The target is a galectin from Caenorhabditis remanei, possibly a single domain of it: MFLFFVFFSIFFEIHGKGISYPFSDNKLPRVVVLPQDNEKEPNTFIKEIDLEIGSEIQVVAYYSNRFELEILCSNVLACRPLHISIRPQEDAFVFNSMFQNGLFDIEERRKLVISKLSLFRFNIHIRENGYEVVLNDYWYKFYSHRMDFKLGTQFRVIGLVDVTEYAFFKTPE

The starting binder is an antibody Fv, numbered sequentially along each chain: VH: EVQLVESGGGLVKPGGSLKLSCAASGFRLYTYTMSWVRQSPEKRLEWVAEVRAFETKAYYPDTLTGRFTISRDNAKNTLYLEMTSLRSEDTAMYYCASLRSFKEYWGQGTLVTVSA VL: DIVMTQSPSSLAVSVGEKVTMSCRSSQSLLNEDGGINLLAWFQQKPGQSPKMLIYWASYRDSGVPDRFTGSGSGTDFTLTISSVQAEDLAVYYCKQFKKGQTFGGGTKLEIK

Co-folded model of the target and the binder:
């Protein structure tokens, strides 16, 4: 039972069973994983961001079960300008925002198009009217701002997911 | 910075074969969608081959299936286009292109001339 | 099998003039959700490789001057240059990326 031997050429810190770890921008783990769900622990990946129109967030990852990509307000402002939930059991991407009262708004759902344990790349572009979300270069979704994106100070990837690459581009080239 | 440098073009007789290379720097080739695009002497652009990020499966337009093969060597960070049974209409500038999100980066091209 | 048709094939204008060129597809380029047009515009200056100007029909790539405007939806698309500059001498191509990749035949812009 073999998955993803193609990753052998990328050097990285050792990724142990059920251990989550943050990555530097230029150092990535390589993992050949045969998941046993009862031994996996959720991972948390957080980076500070300073968003402007034209900012871009890039994430390369693979997942074994449900996870989220989120833009978070500060610890004082418990809001999430962007919430993307990857739900394999519902066969869906679920886009939403959480307001300062801790409540989510109306969901925008799309059919799930990424397979478990396969690498994928999200690119999230900040535009004046919303987020342009690109997955694997050929899947696209626009998500209108439901609150001021400037409230977002952190980017988080959380769940049964391993982030292998991260980049943040504050201003357009 | 992203750089793509094509090589291996030249003059070849009809029915011949040629293998083009595209050396990539500034990024890991495996994490980008890579393609070959050719431009005829009449300046028409035609997509000829693609391999997507994280995949080994290749894609081709129906009109070129069977004669061209795209491949990549991730250890050398190099993309290849192997062309066989070349015809005069294959004469073109061959560009290597990379895609990340909506951004495309193109090399300078390598000229292939097919004539007797 | 999406066919892309550009018009005119060429035109010549003076610096400061407005230019409009057309790109038509044989099928709708809207994505499955209907919110995004899978069309890009490229500029190729003499002796150079093509360079992206516009993505998703109407969004300027970074560093592209405001005089370039993409518009249209579905099957009919337009690139407009509001006040042509000497450095805009180029061939302009549209490309669909909904099913494979197909380029239009190009519009050659010359400066009188």
């Amino acid at each position: 039972m073999f998955l993803f031997f193609v990753f052998f050429s990328i050097f990285f810190e050792i990724h142990g069973k059920g251990i989550s770890y943050p990555f530097s921008d230029n150092k990535l783990p390589r993992v050949v994983v045969l998941p046993q769900d009862n031994e996996k622990e959720p991972n948390t990946f957080i980076k500070e961001i300073d968003l402007e129109i034209g900012s871009e967030i890039q994430v390369v990852a693979y997942y074994s079960n449900r996870f989220e990509l989120e833009i978070l307000c500060s610890n004082v402002l418990a809001c999430r300008p962007l919430h993307i939930s990857i739900r394999p059991q519902e066969d869906a991407f679920v886009f939403n925002s959480m307001f300062q009262n801790g409540l989510f708004d109306i969901e925008e759902r799309r059919k799930l198009v990424i397979s478990k344990l396969s690498l994928f790349r999200f690119n999230i572009h900040i535009r004046e009217n919303g987020y342009e979300v690109v997955l694997n270069d050929y899947w696209y979704k626009f998500y209108s701002h439901r609150m001021d994106f400037k409230l977002g100070t952190q980017f988080r990837v959380i769940g049964l997911v391993d982030v292998t690459e991260y980049a943040f581009f504050k201003t357009p080239e | 910075e992203v750089q793509l440098v094509e090589s291996g073009g030249g003059l070849v007789k009809p029915g011949g074969s040629l293998k083009l290379s595209c050396a990539a720097s500034g990024f890991r080739l495996y994490t980008y969608t890579m393609s070959w695009v050719r431009q005829s002497p009449e300046k028409r652009l035609e997509w000829v081959a693609e391999v997507r990020a994280f995949e080994t499966k290749a894609y081709y337009p129906d009109t070129l299936t069977g004669r061209f093969t795209i491949s990549r060597d991730n250890a050398k960070n190099t993309l290849y286009l192997e062309m066989t049974s070349l015809r005069s209409e294959d004469t073109a500038m061959y560009y290597c292109a990379s895609l990340r999100s909506f951004k495309e980066y193109w090399g300078q091209g390598t000229l292939v001339t097919v004539s007797a | 099998d999406i066919v892309m048709t550009q018009s005119p094939s060429s035109l010549a204008v003076s610096v400061g003039e407005k230019v409009t060129m057309s790109c038509r597809s044989s099928q709708s380029l809207l994505n499955e959700d209907g919110g995004i047009n899978l069309l890009a515009w490229f500029q190729q200056k003499p002796g150079q490789s093509p360079k992206m100007l516009i993505y998703w029909a109407s969004y300027r790539d970074s560093g592209v001057p405001d005089r370039f405007t993409g518009s249209g939806s579905g099957t009919d698309f337009t690139l407009t240059i509001s006040s042509v500059q000497a450095e805009d001498l180029a061939v302009y191509y549209c490309k669909q990326f909904k099913k494979g990749q197909t380029f239009g035949g190009g519009t050659k812009l010359e400066i009188k």

All structures and binding outcomes here are predictions from modeled complexes, not measurements.

## Design 1: VH 33 and VL 97

VH Thr33→Val replaces a hydrogen bond donor to the target's Asp137, and VL Phe97→Pro removes a ring resting on its Tyr140. Status of the pair: predicted affinity falls below that of the starting sequence, which remains the parent.

The binder shifts, with VH Val33 only grazing the target and VL Pro97 losing touch. Valine has threonine's shape but no hydroxyl, so the lost bond may matter, as may the missing ring.

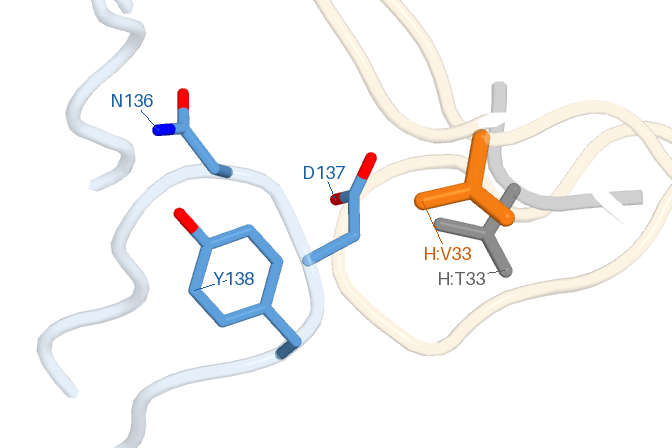
VH Thr33→Val near the target's Asn136, Asp137 and Tyr138, with the old side chain gray, the new one orange and target residues blue. Only one of the repeated predictions is pictured each time, with dashes for its possible hydrogen bonds; some don't hold up in repeat predictions, and the text doesn't count them.

## Design 2: VH 102 and VL 97

VH Phe102→Arg changes a CDR-H3 residue lying against the target's His125, while VL Phe97→His alters the Tyr140 contact. From what the model says, these substitutions likely enhance binding, and both enter the parent sequence.

In a shifted pose, VH Arg102 keeps His125 and adds a salt bridge to Glu56, while VL His97 brushes Tyr138 and Tyr140. The charge pairing may help, as may a new hydrogen bond from VL Asp33 to the target's Phe142 backbone.

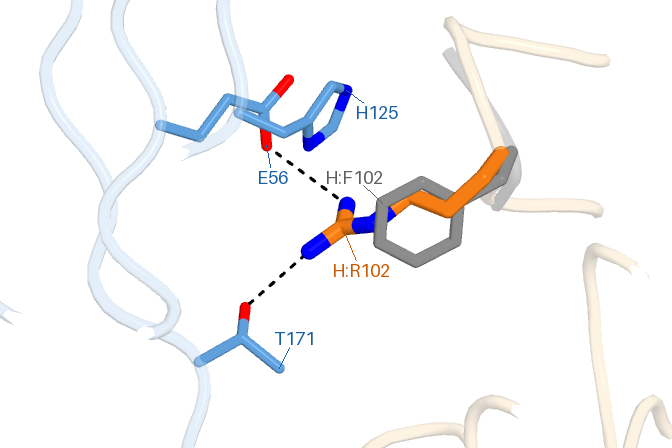
VH Phe102→Arg near target Glu56, His125 and Thr171, with the old binder laid onto the new pose.

## Design 3: VH 103, VL 38 and VL 59

VH Lys103→Tyr changes a residue with no stable target contact. VL Leu38→Ile reshapes one against the target's Tyr140, and VL Tyr59→Arg replaces a hydrogen bond partner of its Arg127. For this variant, binding probably improves, and all three carry forward.

VL Ile38 still meets Tyr140, and VH Tyr103 makes no lasting contact. VL Arg59 forms a salt bridge with Glu132, which may offset sitting beside the positive Arg127. The binder also moves, so the credit is hard to assign.

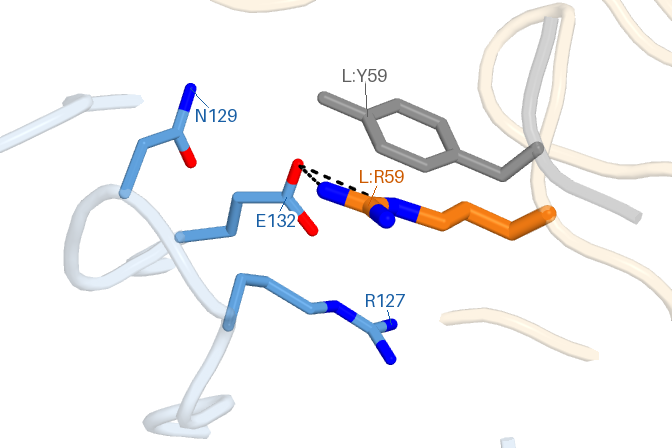
VL Tyr59→Arg beside target Arg127, Asn129 and Glu132.

## Design 4: VH 27 and VL 98

VH Phe27→Leu and VL Lys98→Leu alter loop residues that do not consistently touch the target. Predicted affinity drops relative to the parent sequence, which stays.

Neither leucine engages the target, yet the pose moves and VH Arg102 cedes its Glu56 salt bridge to VH Arg100. An effect on loop shape is possible, but the contacts give no clear explanation.

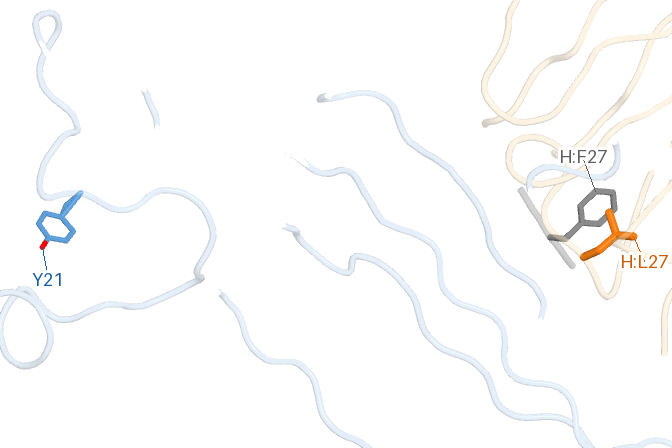
VH Phe27→Leu with the target's Tyr21.

## Design 5: VH 26 and VH 30

VH Gly26→Ser and VH Tyr30→Gly change CDR-H1 residues that skim the target, the first at Pro22 and Phe23, the second at Leu119. The model suggests little effect on binding, and the parent sequence is kept.

Both light contacts vanish, so they probably contribute little in this pose.

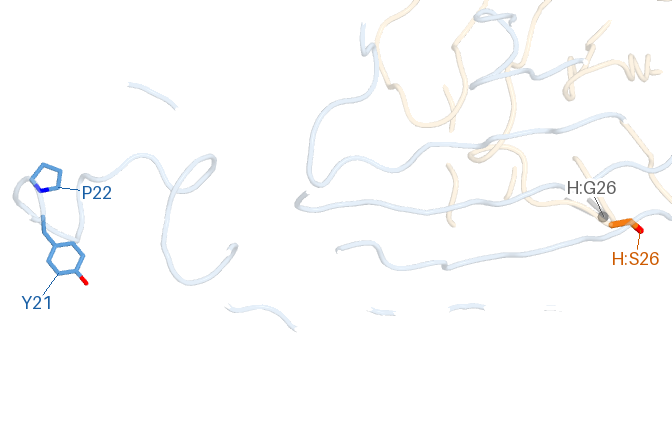
VH Gly26→Ser near target Tyr21 and Pro22.

## Design 6: VH 26, VH 28 and VL 98

VH Gly26→Ser and VL Lys98→Leu return alongside VH Arg28→Lys, which alters a salt bridge partner of the target's Glu165. Binding probably deteriorates, so the parent sequence stands.

None of the new residues holds a contact. Lysine keeps the charge but is shorter than arginine, which may explain the missing bridge. VL Leu98, also present in design 4, is another suspect.

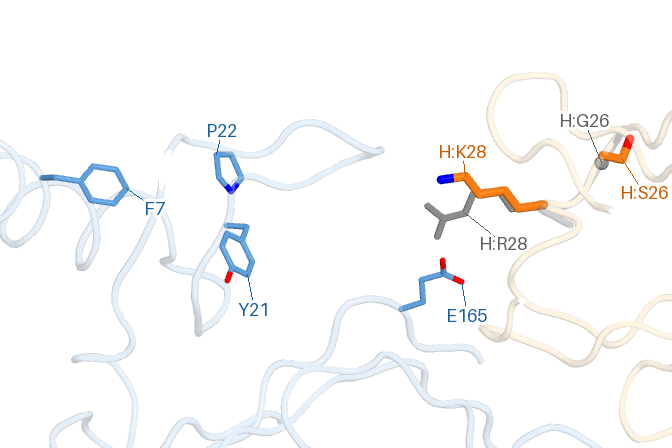
VH Arg28→Lys and VH Gly26→Ser with target Phe7, Tyr21, Pro22 and Glu165.

## Design 7: VH 28, VH 54 and VL 35

VH Arg28→Lys, at the Glu165 bridge, joins VH Phe54→Ile and VL Gly35→Ser. The phenylalanine nestles among the target's Val60, Leu119, Phe120, Arg121 and Asn136, while the glycine grazes its Phe142. Status of the trio: predicted affinity is far below the parent sequence's, and none is kept.

The model finds no reliable binding arrangement. Isoleucine may be too small for this largely hydrophobic patch, though the other substitutions could share the blame.

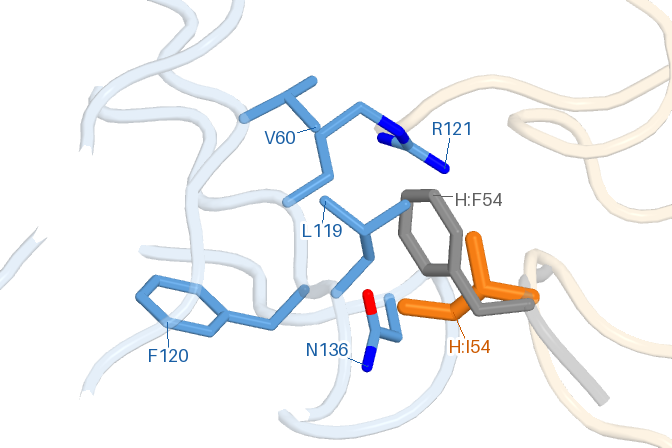
VH Phe54→Ile by target Val60, Leu119, Phe120, Arg121 and Asn136, with the variant laid onto the earlier design's pose.

## Design 8: VH 26 and VH 29

VH Gly26→Ser, at the fringe near the target's Pro22, is now paired with VH Leu29→Phe, at a position without stable target contact. According to the model, binding likely strengthens, and this becomes the parent sequence.

Neither new residue holds onto the target, but the binder resettles. VH Tyr30 gains a hydrogen bond to Glu165, and VH Arg100 takes over Gln58 and Arg121 from VH Tyr32. The larger VH Phe29 may reshape CDR-H1 from within, although it is never tested alone.

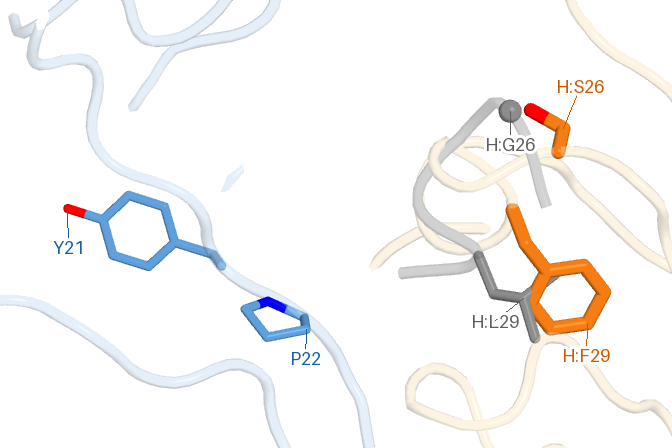
VH Gly26→Ser and VH Leu29→Phe with target Tyr21 and Pro22.

## Design 9: VH 99 and VL 97

VH Leu99→Glu puts a charge against the target's Asp137 and Tyr138. VL His97→Lys replaces a residue that touches Tyr138 and hydrogen bonds to Tyr140. For this variant, binding probably persists about unchanged, and the parent sequence stays.

VH Glu99 sits close to the like-charged Asp137, while VL Lys97 bonds to that residue's backbone. The lysine may compensate for the repulsion.

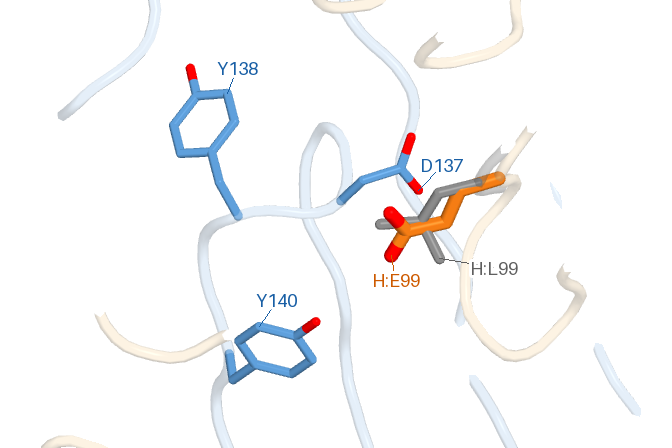
VH Leu99→Glu near target Asp137, Tyr138 and Tyr140.

## Design 10: VH 30 and VL 32

VH Tyr30→Ser shortens a residue that now meets the target's Leu119 and Glu165, and VL Glu32→Asp shortens a salt bridge partner of its Arg110. Predicted affinity diminishes, and neither is adopted.

Both lose contact as the pose shifts, probably for lack of reach. VH Tyr30 seemed dispensable in design 5, but that was before it bonded to Glu165.

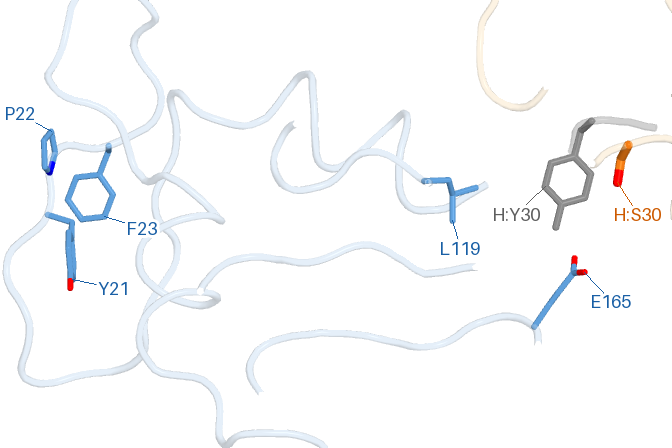
VH Tyr30→Ser with target Tyr21, Pro22, Phe23, Leu119 and Glu165.

## Design 11: VH 31, VH 99 and VL 59

VH Thr31→Ile changes a residue with a backbone hydrogen bond to the target's Arg121. VH Leu99→Arg alters the contact with Asp137 and Tyr138, and VL Arg59→Tyr restores the original residue beside Arg127 and Glu132. The model indicates roughly the same binding, leaving the parent sequence in place.

VH Ile31 preserves the backbone bond and leans on Arg121, while VH Arg99 makes only glancing contact. VL Tyr59 hydrogen bonds to Glu132, plausibly standing in for the salt bridge.

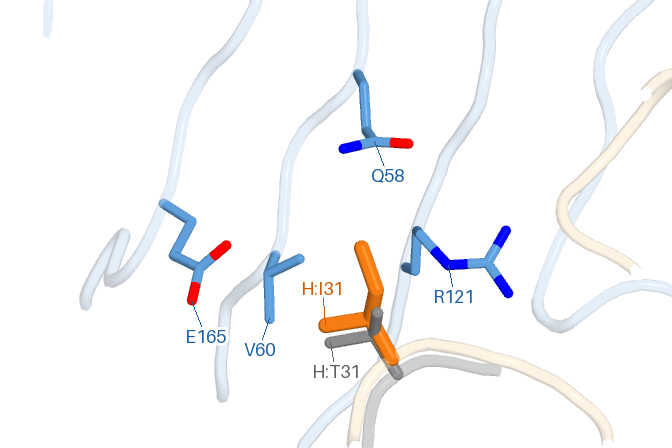
VH Thr31→Ile near target Gln58, Val60, Arg121 and Glu165.

## Design 12: VH 54 and VL 33

VH Phe54→Ile revisits the hydrophobic patch, this time with VL Asp33→Tyr. The aspartate forms salt bridges with the target's Arg110 and Lys141 and bonds to its Phe142 backbone. Binding probably deteriorates sharply, and the parent sequence is retained.

In the shifted complex, VH Ile54 reaches only Leu119. VL Tyr33 touches Arg110 and bonds to Trp139, but cannot form salt bridges. Two likely anchors are disrupted together.

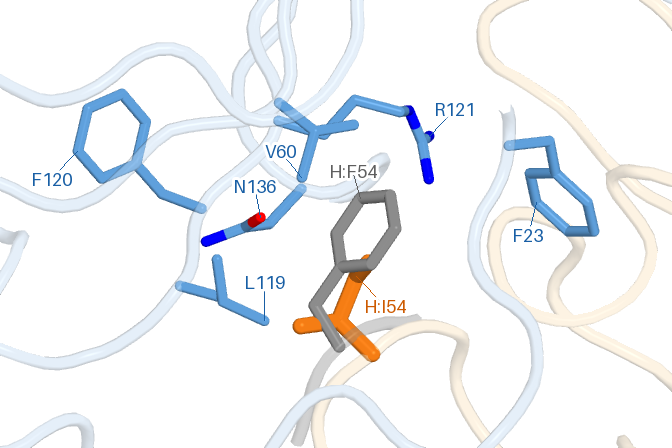
VH Phe54→Ile among target Phe23, Val60, Leu119, Phe120, Arg121 and Asn136.

## Design 13: VH 99 and VL 97

VH Leu99→Arg and VL His97→Arg replace residues lying against the target's Asp137, Tyr138 and Tyr140. Status of the pair: predicted affinity is about level with the parent sequence, which continues.

VH Arg99 hydrogen bonds to Tyr138 and the Asp137 backbone, while VL Arg97 loses contact. Gain and loss may cancel, or both positions may simply be tolerant.

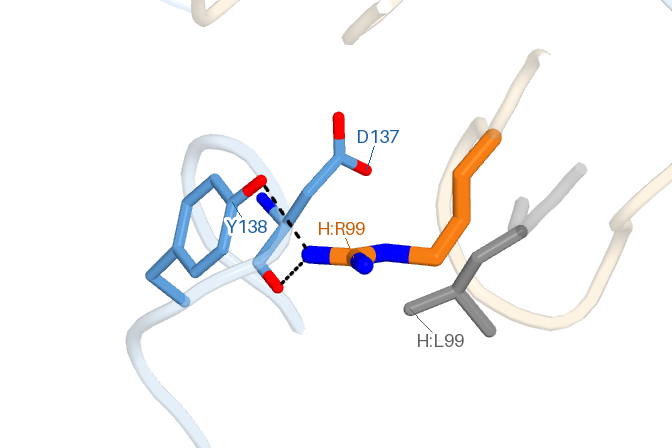
VH Leu99→Arg beside target Asp137 and Tyr138.

## Design 14: VH 99 and VL 36

VH Leu99→Glu, next to the target's Asp137, is combined with VL Ile36→Thr. The isoleucine fits against the target's Glu132, Tyr140 and Phe142. From what the model says, binding likely weakens greatly, and both are discarded.

No dependable pose emerges. VH Glu99 was tolerated in design 9, which points toward the smaller, polar threonine suiting these aromatic rings poorly. However, the glutamate also lacks VL Lys97 as a possible counterweight here.

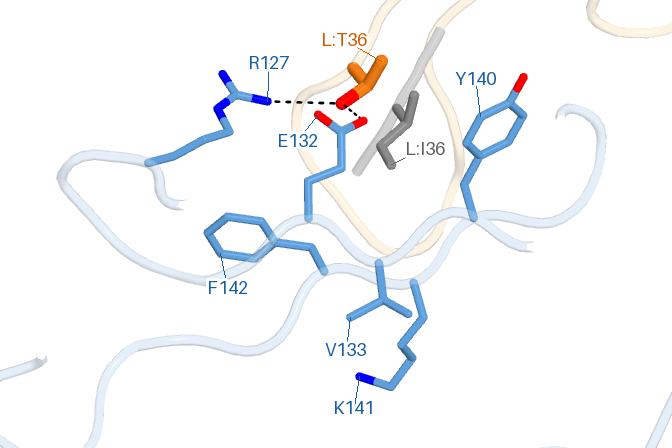
VL Ile36→Thr with target Arg127, Glu132, Val133, Tyr140, Lys141 and Phe142.

## Design 15: VL 59 and VL 62

VL Arg59→Thr shortens the residue spanning the target's Arg127 and Glu132, and VL Ser62→Arg enlarges one that brushes its Glu173. For this variant, binding probably falls steeply, and the parent sequence stays.

VL Thr59 only skims Arg127, and VL Arg62 finds no partner. The binder moves, breaking hydrogen bonds from VL Tyr55 to Arg127 and VL His97 to Tyr140. Threonine may lack the reach that arginine and tyrosine share.

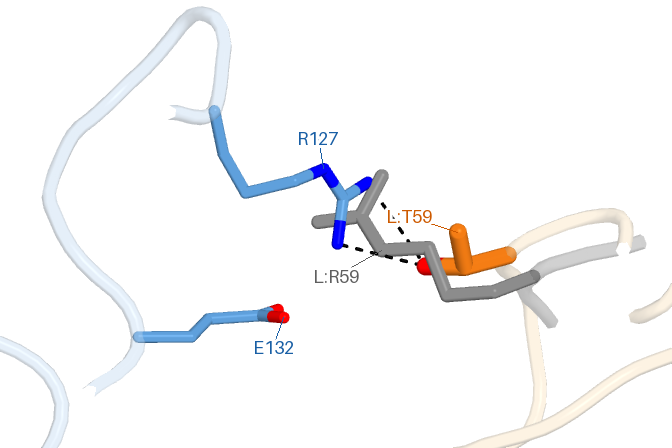
VL Arg59→Thr beside target Arg127 and Glu132.

## What this target wants

The best sequence is design 8, predicted to bind far better than the start, with a confidently modeled interface: VH: EVQLVESGGGLVKPGGSLKLSCAASSFRFYTYTMSWVRQSPEKRLEWVAEVRAFETKAYYPDTLTGRFTISRDNAKNTLYLEMTSLRSEDTAMYYCASLRSRYEYWGQGTLVTVSA VL: DIVMTQSPSSLAVSVGEKVTMSCRSSQSLLNEDGGINILAWFQQKPGQSPKMLIYWASRRDSGVPDRFTGSGSGTDFTLTISSVQAEDLAVYYCKQHKKGQTFGGGTKLEIK

It carries Gly26→Ser, Leu29→Phe, Phe102→Arg and Lys103→Tyr in VH, and Leu38→Ile, Tyr59→Arg and Phe97→His in VL.

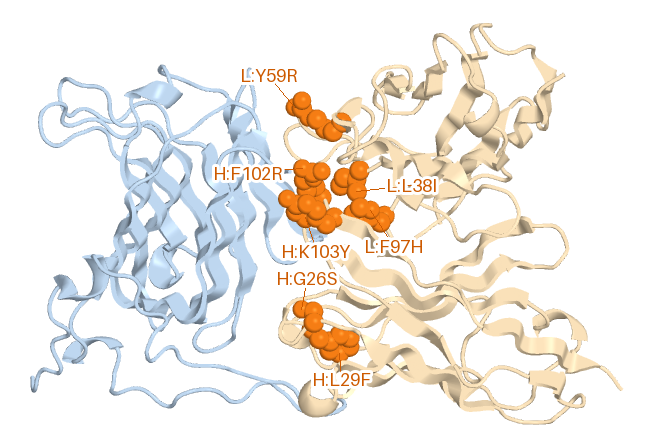
The whole final complex, with the target pale blue, the binder pale orange and side chains that differ from the start as orange spheres.

Because substitutions came in groups, the lessons for single positions are inferences. The predictions favor a large aromatic at VH 54 for the target's Val60, Leu119 and Phe120, and hydrophobic bulk at VL 36, 38 and 56 around its Tyr140.

They also favor polar partners with enough reach: VH Arg28 and VH Tyr30 for Glu165, VL Glu32 and VL Asp33 for the basic Arg110 and Lys141 patch, and arginine or tyrosine at VL 59 for Glu132. VH Thr33 supplies a hydroxyl for Asp137. In the final model, VH Arg102 rests on His125 while VH Tyr103 bonds to Glu56.

VH 31, VH 99 and VL 97 appear more forgiving, though proline at VL 97 is suspect. Above all, the predictions argue against shrinking the hydrophobic anchors or shortening salt bridge partners, even when the charge is preserved.